# Nanobody edits against a Lacal_2735 family protein

The target was a bacterial Lacal_2735 family protein.

Target sequence: MTKKQAEQFNKMRAALLRISKMYQTPAQLRKSSKSQFGLDYEEALEMTYENLQSEAAAAVKGVKEVQP

Starting nanobody (both chains numbered sequentially): QVQLVESGGGSVQAGGSLRLSCAASGRTSGIFAMAWFRQAPGKERENVAVIRRAGSRTYYAESVKGRFTISRDNAKNTVYLQMNSLKPEDTAVYYCAASLGPASDGRDEDDYAYWGQGTQVTVSS

All structures and all changes in binding described here came from computation, not experiment.

## CDR1 and CDR3 against the target helices

The F32L edit replaced Phe32 in the binder's CDR1, which lay against target Phe37 and Met47. It was predicted to stabilize the complex, and the mutant became the parent sequence for subsequent edits. Leu32 touched only Phe37, while binder Pro102 gained contact with target Gln36 and binder Arg53 lost some packing. Leucine kept the site hydrophobic, but the contacts did not explain the gain.

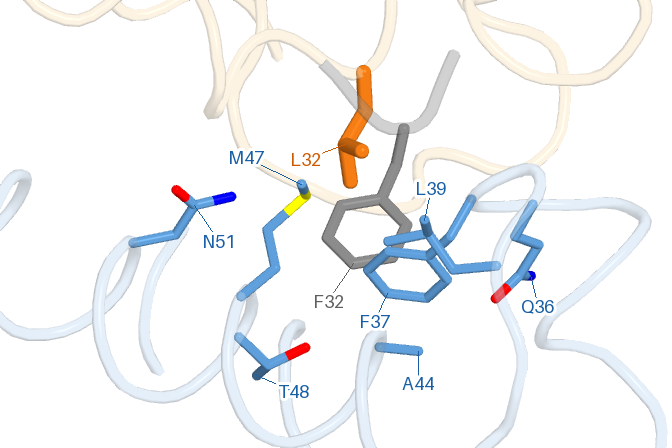
F32L near target Phe37 and Met47, with the old side chain gray, the new one orange and target residues blue. Dashes in these pictures mark polar contacts in a single prediction; some don't hold up in repeat predictions, and the text doesn't count them.

A113V enlarged a CDR3 alanine that rested on target Arg18. The mutant was a far poorer predicted binder and was dropped. No reliable pose emerged, so its contacts were unknown, but a branched side chain may have been too bulky there.

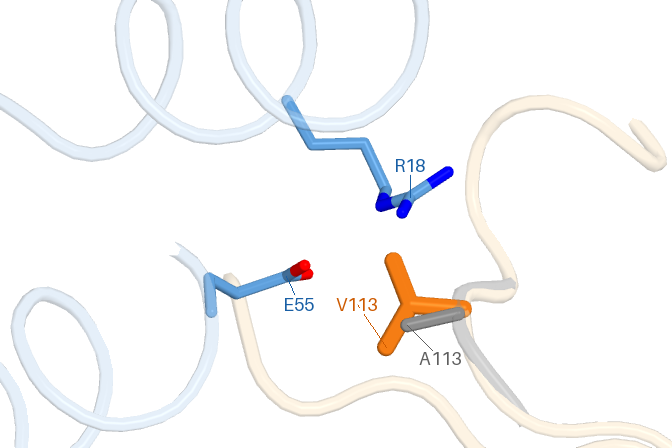
A113V laid onto the parent's pose, with target Arg18 and Glu55.

S29I changed a CDR1 serine that only grazed target Met47. This edit was expected to hurt badly and was not kept. The mutant could not be placed on the target with confidence. Since Ser29 made so little contact, isoleucine may have disturbed the loop's own shape.

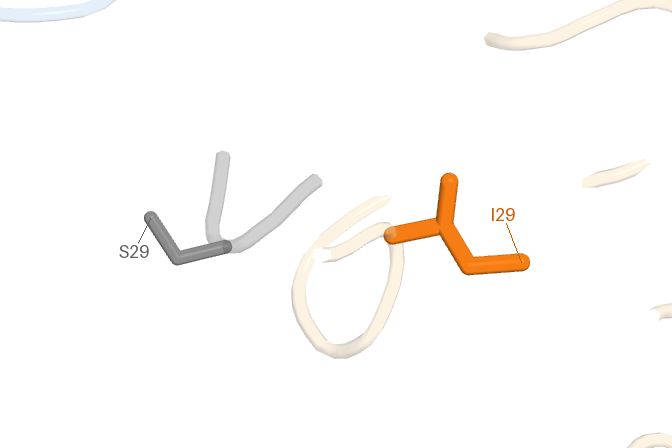
S29I laid onto the parent's pose, with no target residue near enough to draw.

L100E and Y112R were combined in CDR3. Leu100 packed against target Asn51 and hydrogen-bonded to it through the backbone, while Tyr112 brushed target Arg18. The pair was predicted to destabilize the complex severely and was discarded. No dependable pose was found. Like charges may have repelled, with Glu100 near target Glu55 and Arg112 near Arg18, but the edits were not tested separately.

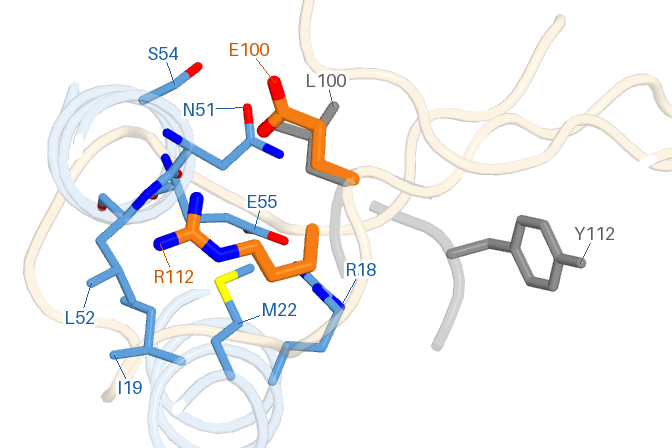
L100E and Y112R laid onto the parent's pose, with target Arg18, Asn51 and Glu55.

## CDR2 and the neighbouring loops

The next mutant carried R27Y and A54K. Arg27 in CDR1 formed a salt bridge with target Glu50 and a hydrogen bond to Asn51, and Ala54 in CDR2 sat against target Ser35, Gln36 and Phe37. Predicted binding was much poorer, so the parent sequence stood. Tyr27 still bonded to Asn51 and reached target Ser54 but could not form the salt bridge. Lys54 kept alanine's packing partners and made a backbone hydrogen bond with Gln36. The lost charge pair or the bulkier lysine could have been responsible.

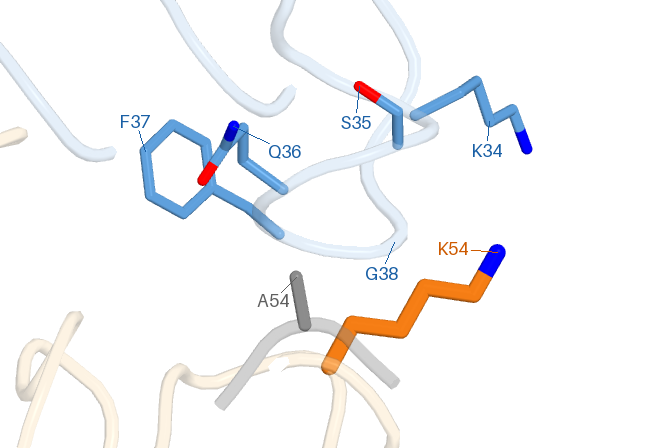
A54K beside target Ser35, Gln36 and Phe37.

R52K and D111L altered Arg52 in CDR2, which had no persistent target contact, and Asp111 in CDR3, which formed a salt bridge with target Lys21. Together they were expected to help, and both entered the parent sequence. Lys52 packed on target Gln36 and hydrogen-bonded to it, while Leu111 lay against Lys21. Binder Arg53 gained a backbone bond with Gln36, although binder Arg27 lost its bond to Asn51. The slimmer lysine may have let CDR2 settle closer, and leucine may have suited the nonpolar stem of Lys21. Neither edit could be credited alone.

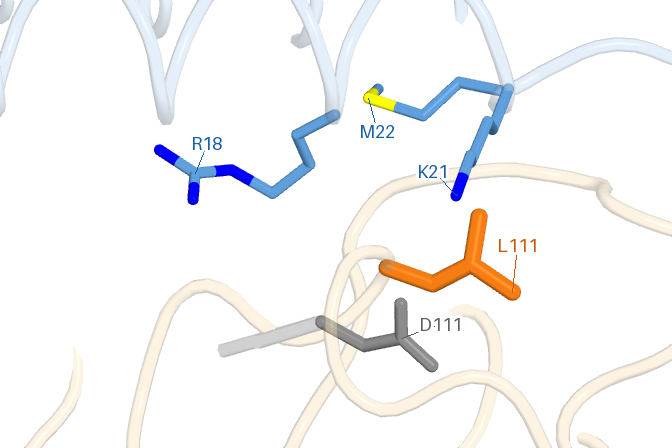
D111L with target Arg18, Lys21 and Met22.

## The target surface around Phe37, Met47 and Asn51

L32I was paired with L111E. Binder Leu32 now touched both target Phe37 and Met47, and Leu111 touched target Lys21. This mutant was a much poorer predicted binder and was set aside. Ile32 retained both partners, whereas Glu111 packed on target Met22 without forming a salt bridge to Lys21. Binder Arg53 lost its hydrogen bonds to the backbone of target Gln36 and Phe37. Isoleucine's different branching may have shifted CDR2, or the glutamate's charge may have been poorly accommodated.

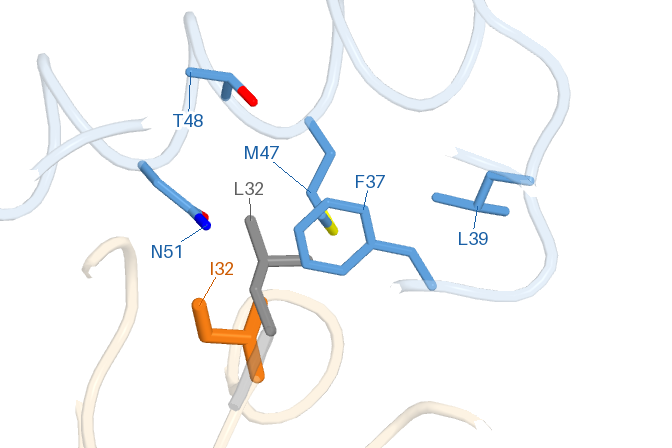
L32I facing target Phe37 and Met47.

L32M and S56H replaced the same leucine and CDR2 Ser56, which hydrogen-bonded to the backbone of target Ser35. Predicted stability was essentially unchanged, and the parent sequence was retained. Met32 still contacted Phe37 and Met47, as might be expected of another flexible hydrophobic residue. His56 made only glancing contact with Ser35, suggesting that the serine's bond was not essential.

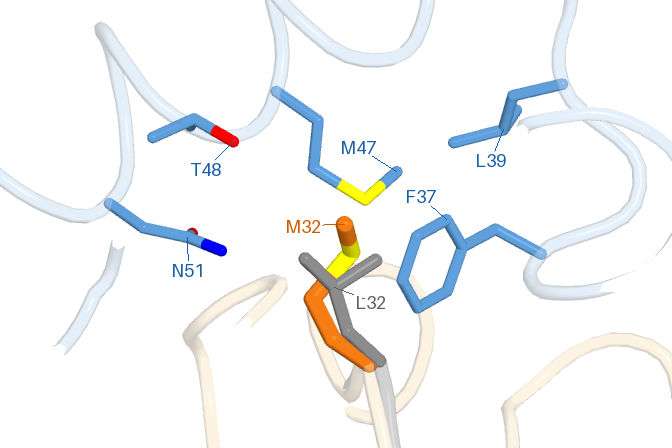
L32M facing target Phe37 and Met47.

L32H and S56Y revisited these positions, again replacing the leucine on target Phe37 and Met47 and the serine bonded to target Ser35. The combination was predicted to destabilize the complex greatly and was not adopted. His32 kept the same neighbours, and Tyr56 scarcely reached Ser35. Because the previous mutant had tolerated losing the serine's bond, a polar ring in the hydrophobic patch or tyrosine's bulk seemed a likelier cause.

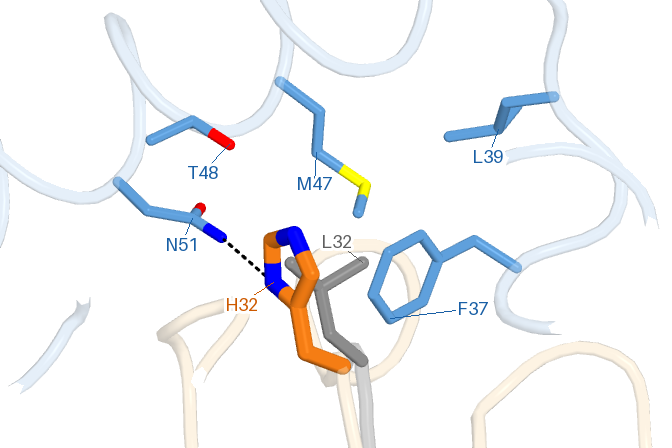
L32H facing target Phe37 and Met47.

G30D and D110S changed Gly30 in CDR1, whose backbone bonded to target Asn51, and Asp110 in CDR3, which touched target Leu17 and formed a salt bridge with Lys21. The pair was expected to hurt and was not carried forward. Asp30 preserved the backbone bond but added no packing. Ser110 hydrogen-bonded to Lys21 and lost Leu17. An acid near target Glu50, or the reduced contact at position 110, may have accounted for the decline.

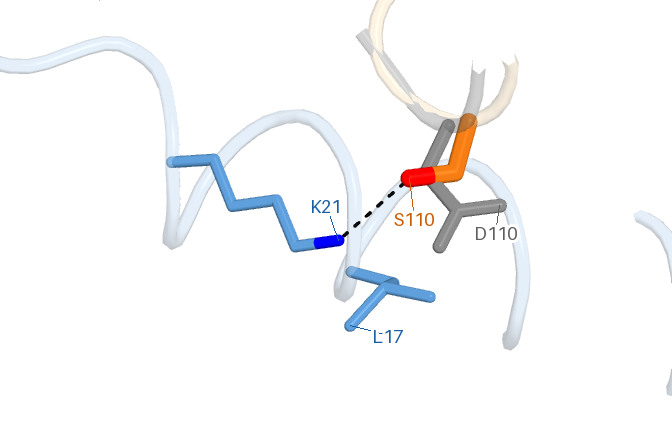
D110S with target Leu17 and Lys21.

R53E and S56Y both fell in CDR2. Arg53 bonded to the backbone of target Gln36 and Phe37 and packed on Phe37 and Leu39, while Ser56 bonded to target Ser35. The result was a far poorer predicted binder, leaving the parent sequence in place. Glu53 kept only its packing on Phe37, Tyr56 had no lasting contact, and binder Ala54 lost its hold on Gln36 and Phe37. The charge reversal plausibly loosened the loop, although Tyr56, present in the earlier L32H mutant too, could also have contributed.

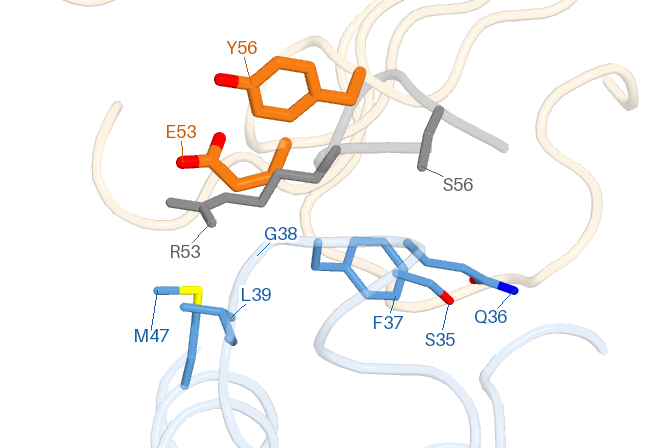
R53E and S56Y along target Ser35, Gln36, Phe37 and Leu39.

G30F and L32F placed aromatic rings in CDR1, where Gly30 offered only its backbone bond to target Asn51 and Leu32 touched target Phe37 and Met47. These edits were predicted to stabilize the complex and joined the parent sequence. Phe30 kept the bond and packed on target Met47, Glu50 and Asn51. Phe32 contacted target Phe37, Ala44, Met47 and Thr48. The rings probably buried more of this helix face. Because leucine had earlier outperformed Phe32, the preference at that position may have depended on the surrounding residues, and neither edit's share was isolated.

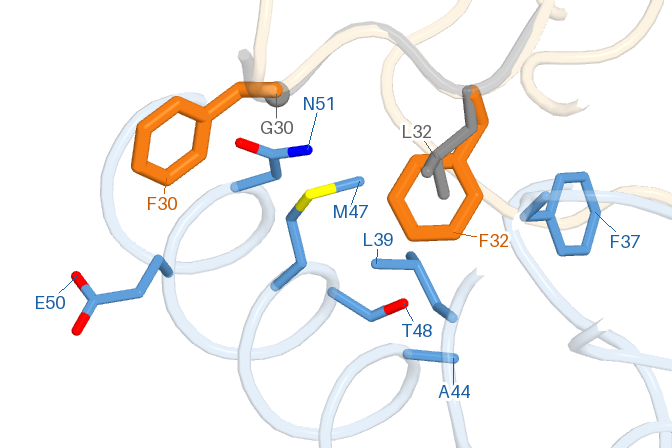
G30F and L32F against target Phe37, Ala44, Met47, Thr48, Glu50 and Asn51.

## CDR3 along target Leu17 to Leu29

P102S replaced a CDR3 proline that packed on target Gln24, Leu29, Phe37 and Thr48 and made backbone hydrogen bonds with Tyr23 and Gln24. The mutant was a poorer predicted binder and was not retained. Ser102 kept only a backbone bond to Gln24 and contact with Phe37, and binder Phe32 lost target Thr48. Proline's compact, nonpolar ring probably both filled this site and held the loop in shape.

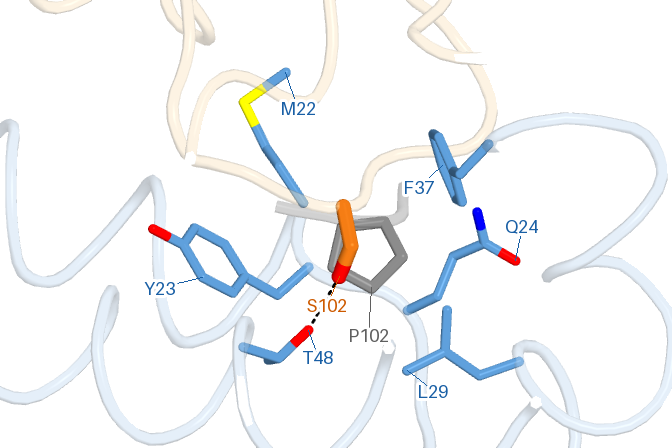
P102S among target Tyr23, Gln24, Leu29, Phe37 and Thr48.

D110N removed the charge from Asp110, which packed on target Leu17 and Lys21 and formed a salt bridge with the lysine. It was expected to make little difference, and the parent sequence kept aspartate. Asn110 preserved the packing without the salt bridge. Shape therefore seemed to matter more than charge here, perhaps because binder Asp108 could also pair with Lys21.

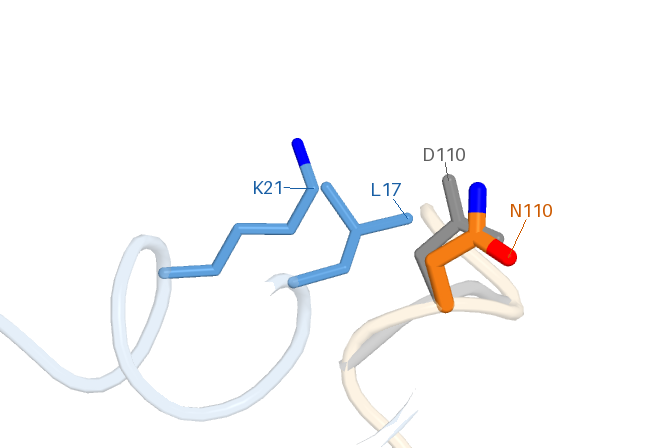
D110N with target Leu17 and Lys21.

L111Y and A113G changed Leu111, which lay on target Lys21 and Met22, and Ala113, which rested on target Arg18. Destabilization was predicted, and neither edit was kept. Tyr111 held Met22 but lost Lys21, Gly113 barely reached Arg18, and binder Asp108 lost its packing on Lys21. Either edit could have weakened this edge of the interface. Together with A113V, the result was consistent with a site sized for alanine.

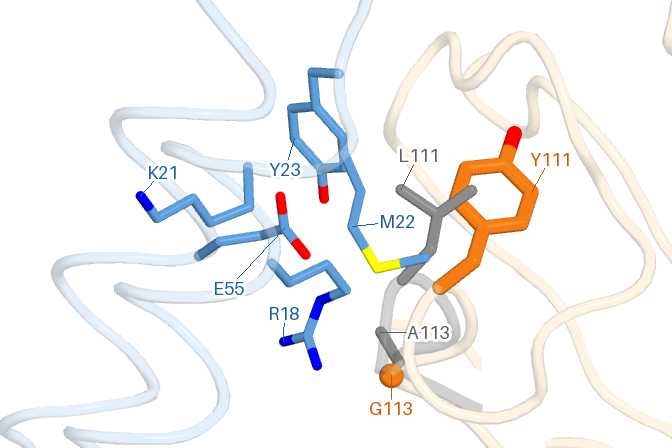
L111Y and A113G with target Arg18, Lys21 and Met22.

F30S and P102F replaced the ring covering target Met47, Glu50 and Asn51 and the proline nestled among target Gln24, Leu29, Phe37 and Thr48. They were expected to hurt, and the parent sequence stayed as it was. Ser30 retained only the backbone bond to Asn51. Phe102 kept proline's packing partners and added target Tyr23, but lost the backbone bonds to Tyr23 and Gln24. Lost CDR1 packing, an altered CDR3 backbone or both may have been the cause.

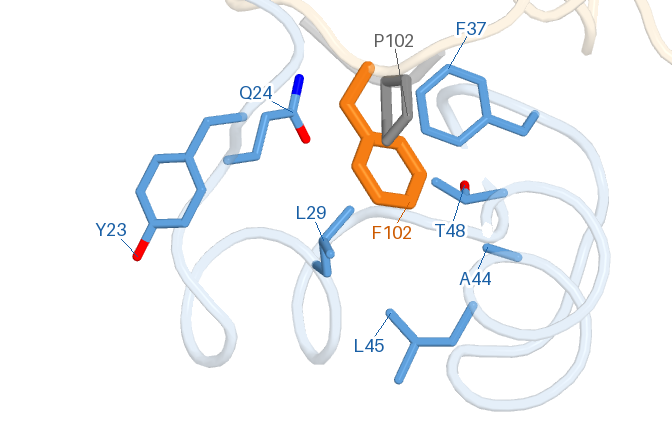
P102F among target Tyr23, Gln24, Leu29, Phe37 and Thr48.

S104T added a methyl group to a CDR3 serine that lightly touched target Tyr23, Gln24 and Gln28. The complex was predicted to be about as stable as before, and the edit was not adopted. Thr104 only skimmed Tyr23 and Gln24, so the position was probably too peripheral for this small change to matter.

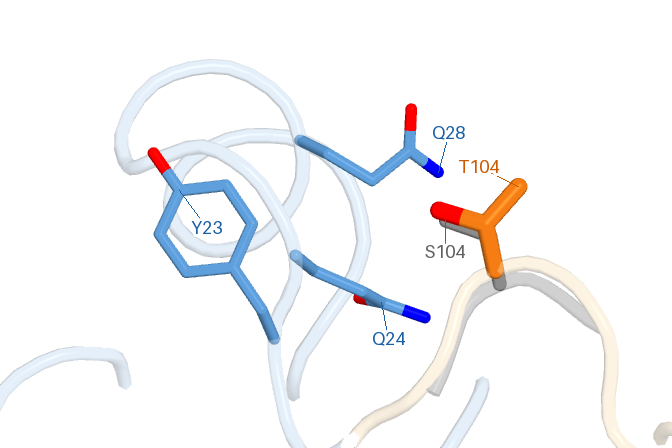
S104T near target Tyr23, Gln24 and Gln28.

## The resulting interface

The best design was the parent sequence established by the G30F and L32F mutant. It differed from the start by G30F, R52K and D111L, with position 32 back at phenylalanine. It was a far better predicted binder than the starting nanobody, and its interface was modelled with confidence.

Final sequence: QVQLVESGGGSVQAGGSLRLSCAASGRTSFIFAMAWFRQAPGKERENVAVIKRAGSRTYYAESVKGRFTISRDNAKNTVYLQMNSLKPEDTAVYYCAASLGPASDGRDEDLYAYWGQGTQVTVSS

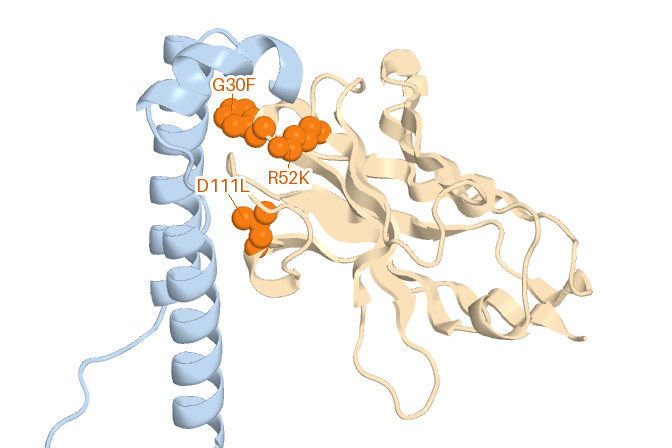
The whole final complex, with the target pale blue, the binder pale orange and side chains that differ from the start as orange spheres.

The predictions favored hydrophobic coverage of target Phe37 and the helix face from Ala44 to Asn51, supplied by binder Phe30 and Phe32 alongside the compact Pro102. In CDR2, they favored Lys52, Arg53 and a small Ala54, which held target Gln36 and Phe37 through packing and hydrogen bonds. In CDR3, the favored arrangement had Leu100 on target Asn51 and Glu55, Leu111 on Lys21 and Met22, and Ala113 on Arg18. Position 110 accepted aspartate or asparagine, and position 104 serine or threonine.

The clearest things to avoid, on the single-edit predictions, were branched side chains at binder positions 29 and 113 and serine in place of Pro102. Paired edits argued less certainly against acids at positions 30, 53, 100 and 111, histidine or isoleucine at 32, and tyrosine at 56. Overall, the predictions favored close nonpolar packing and preserved backbone hydrogen bonds over added charge.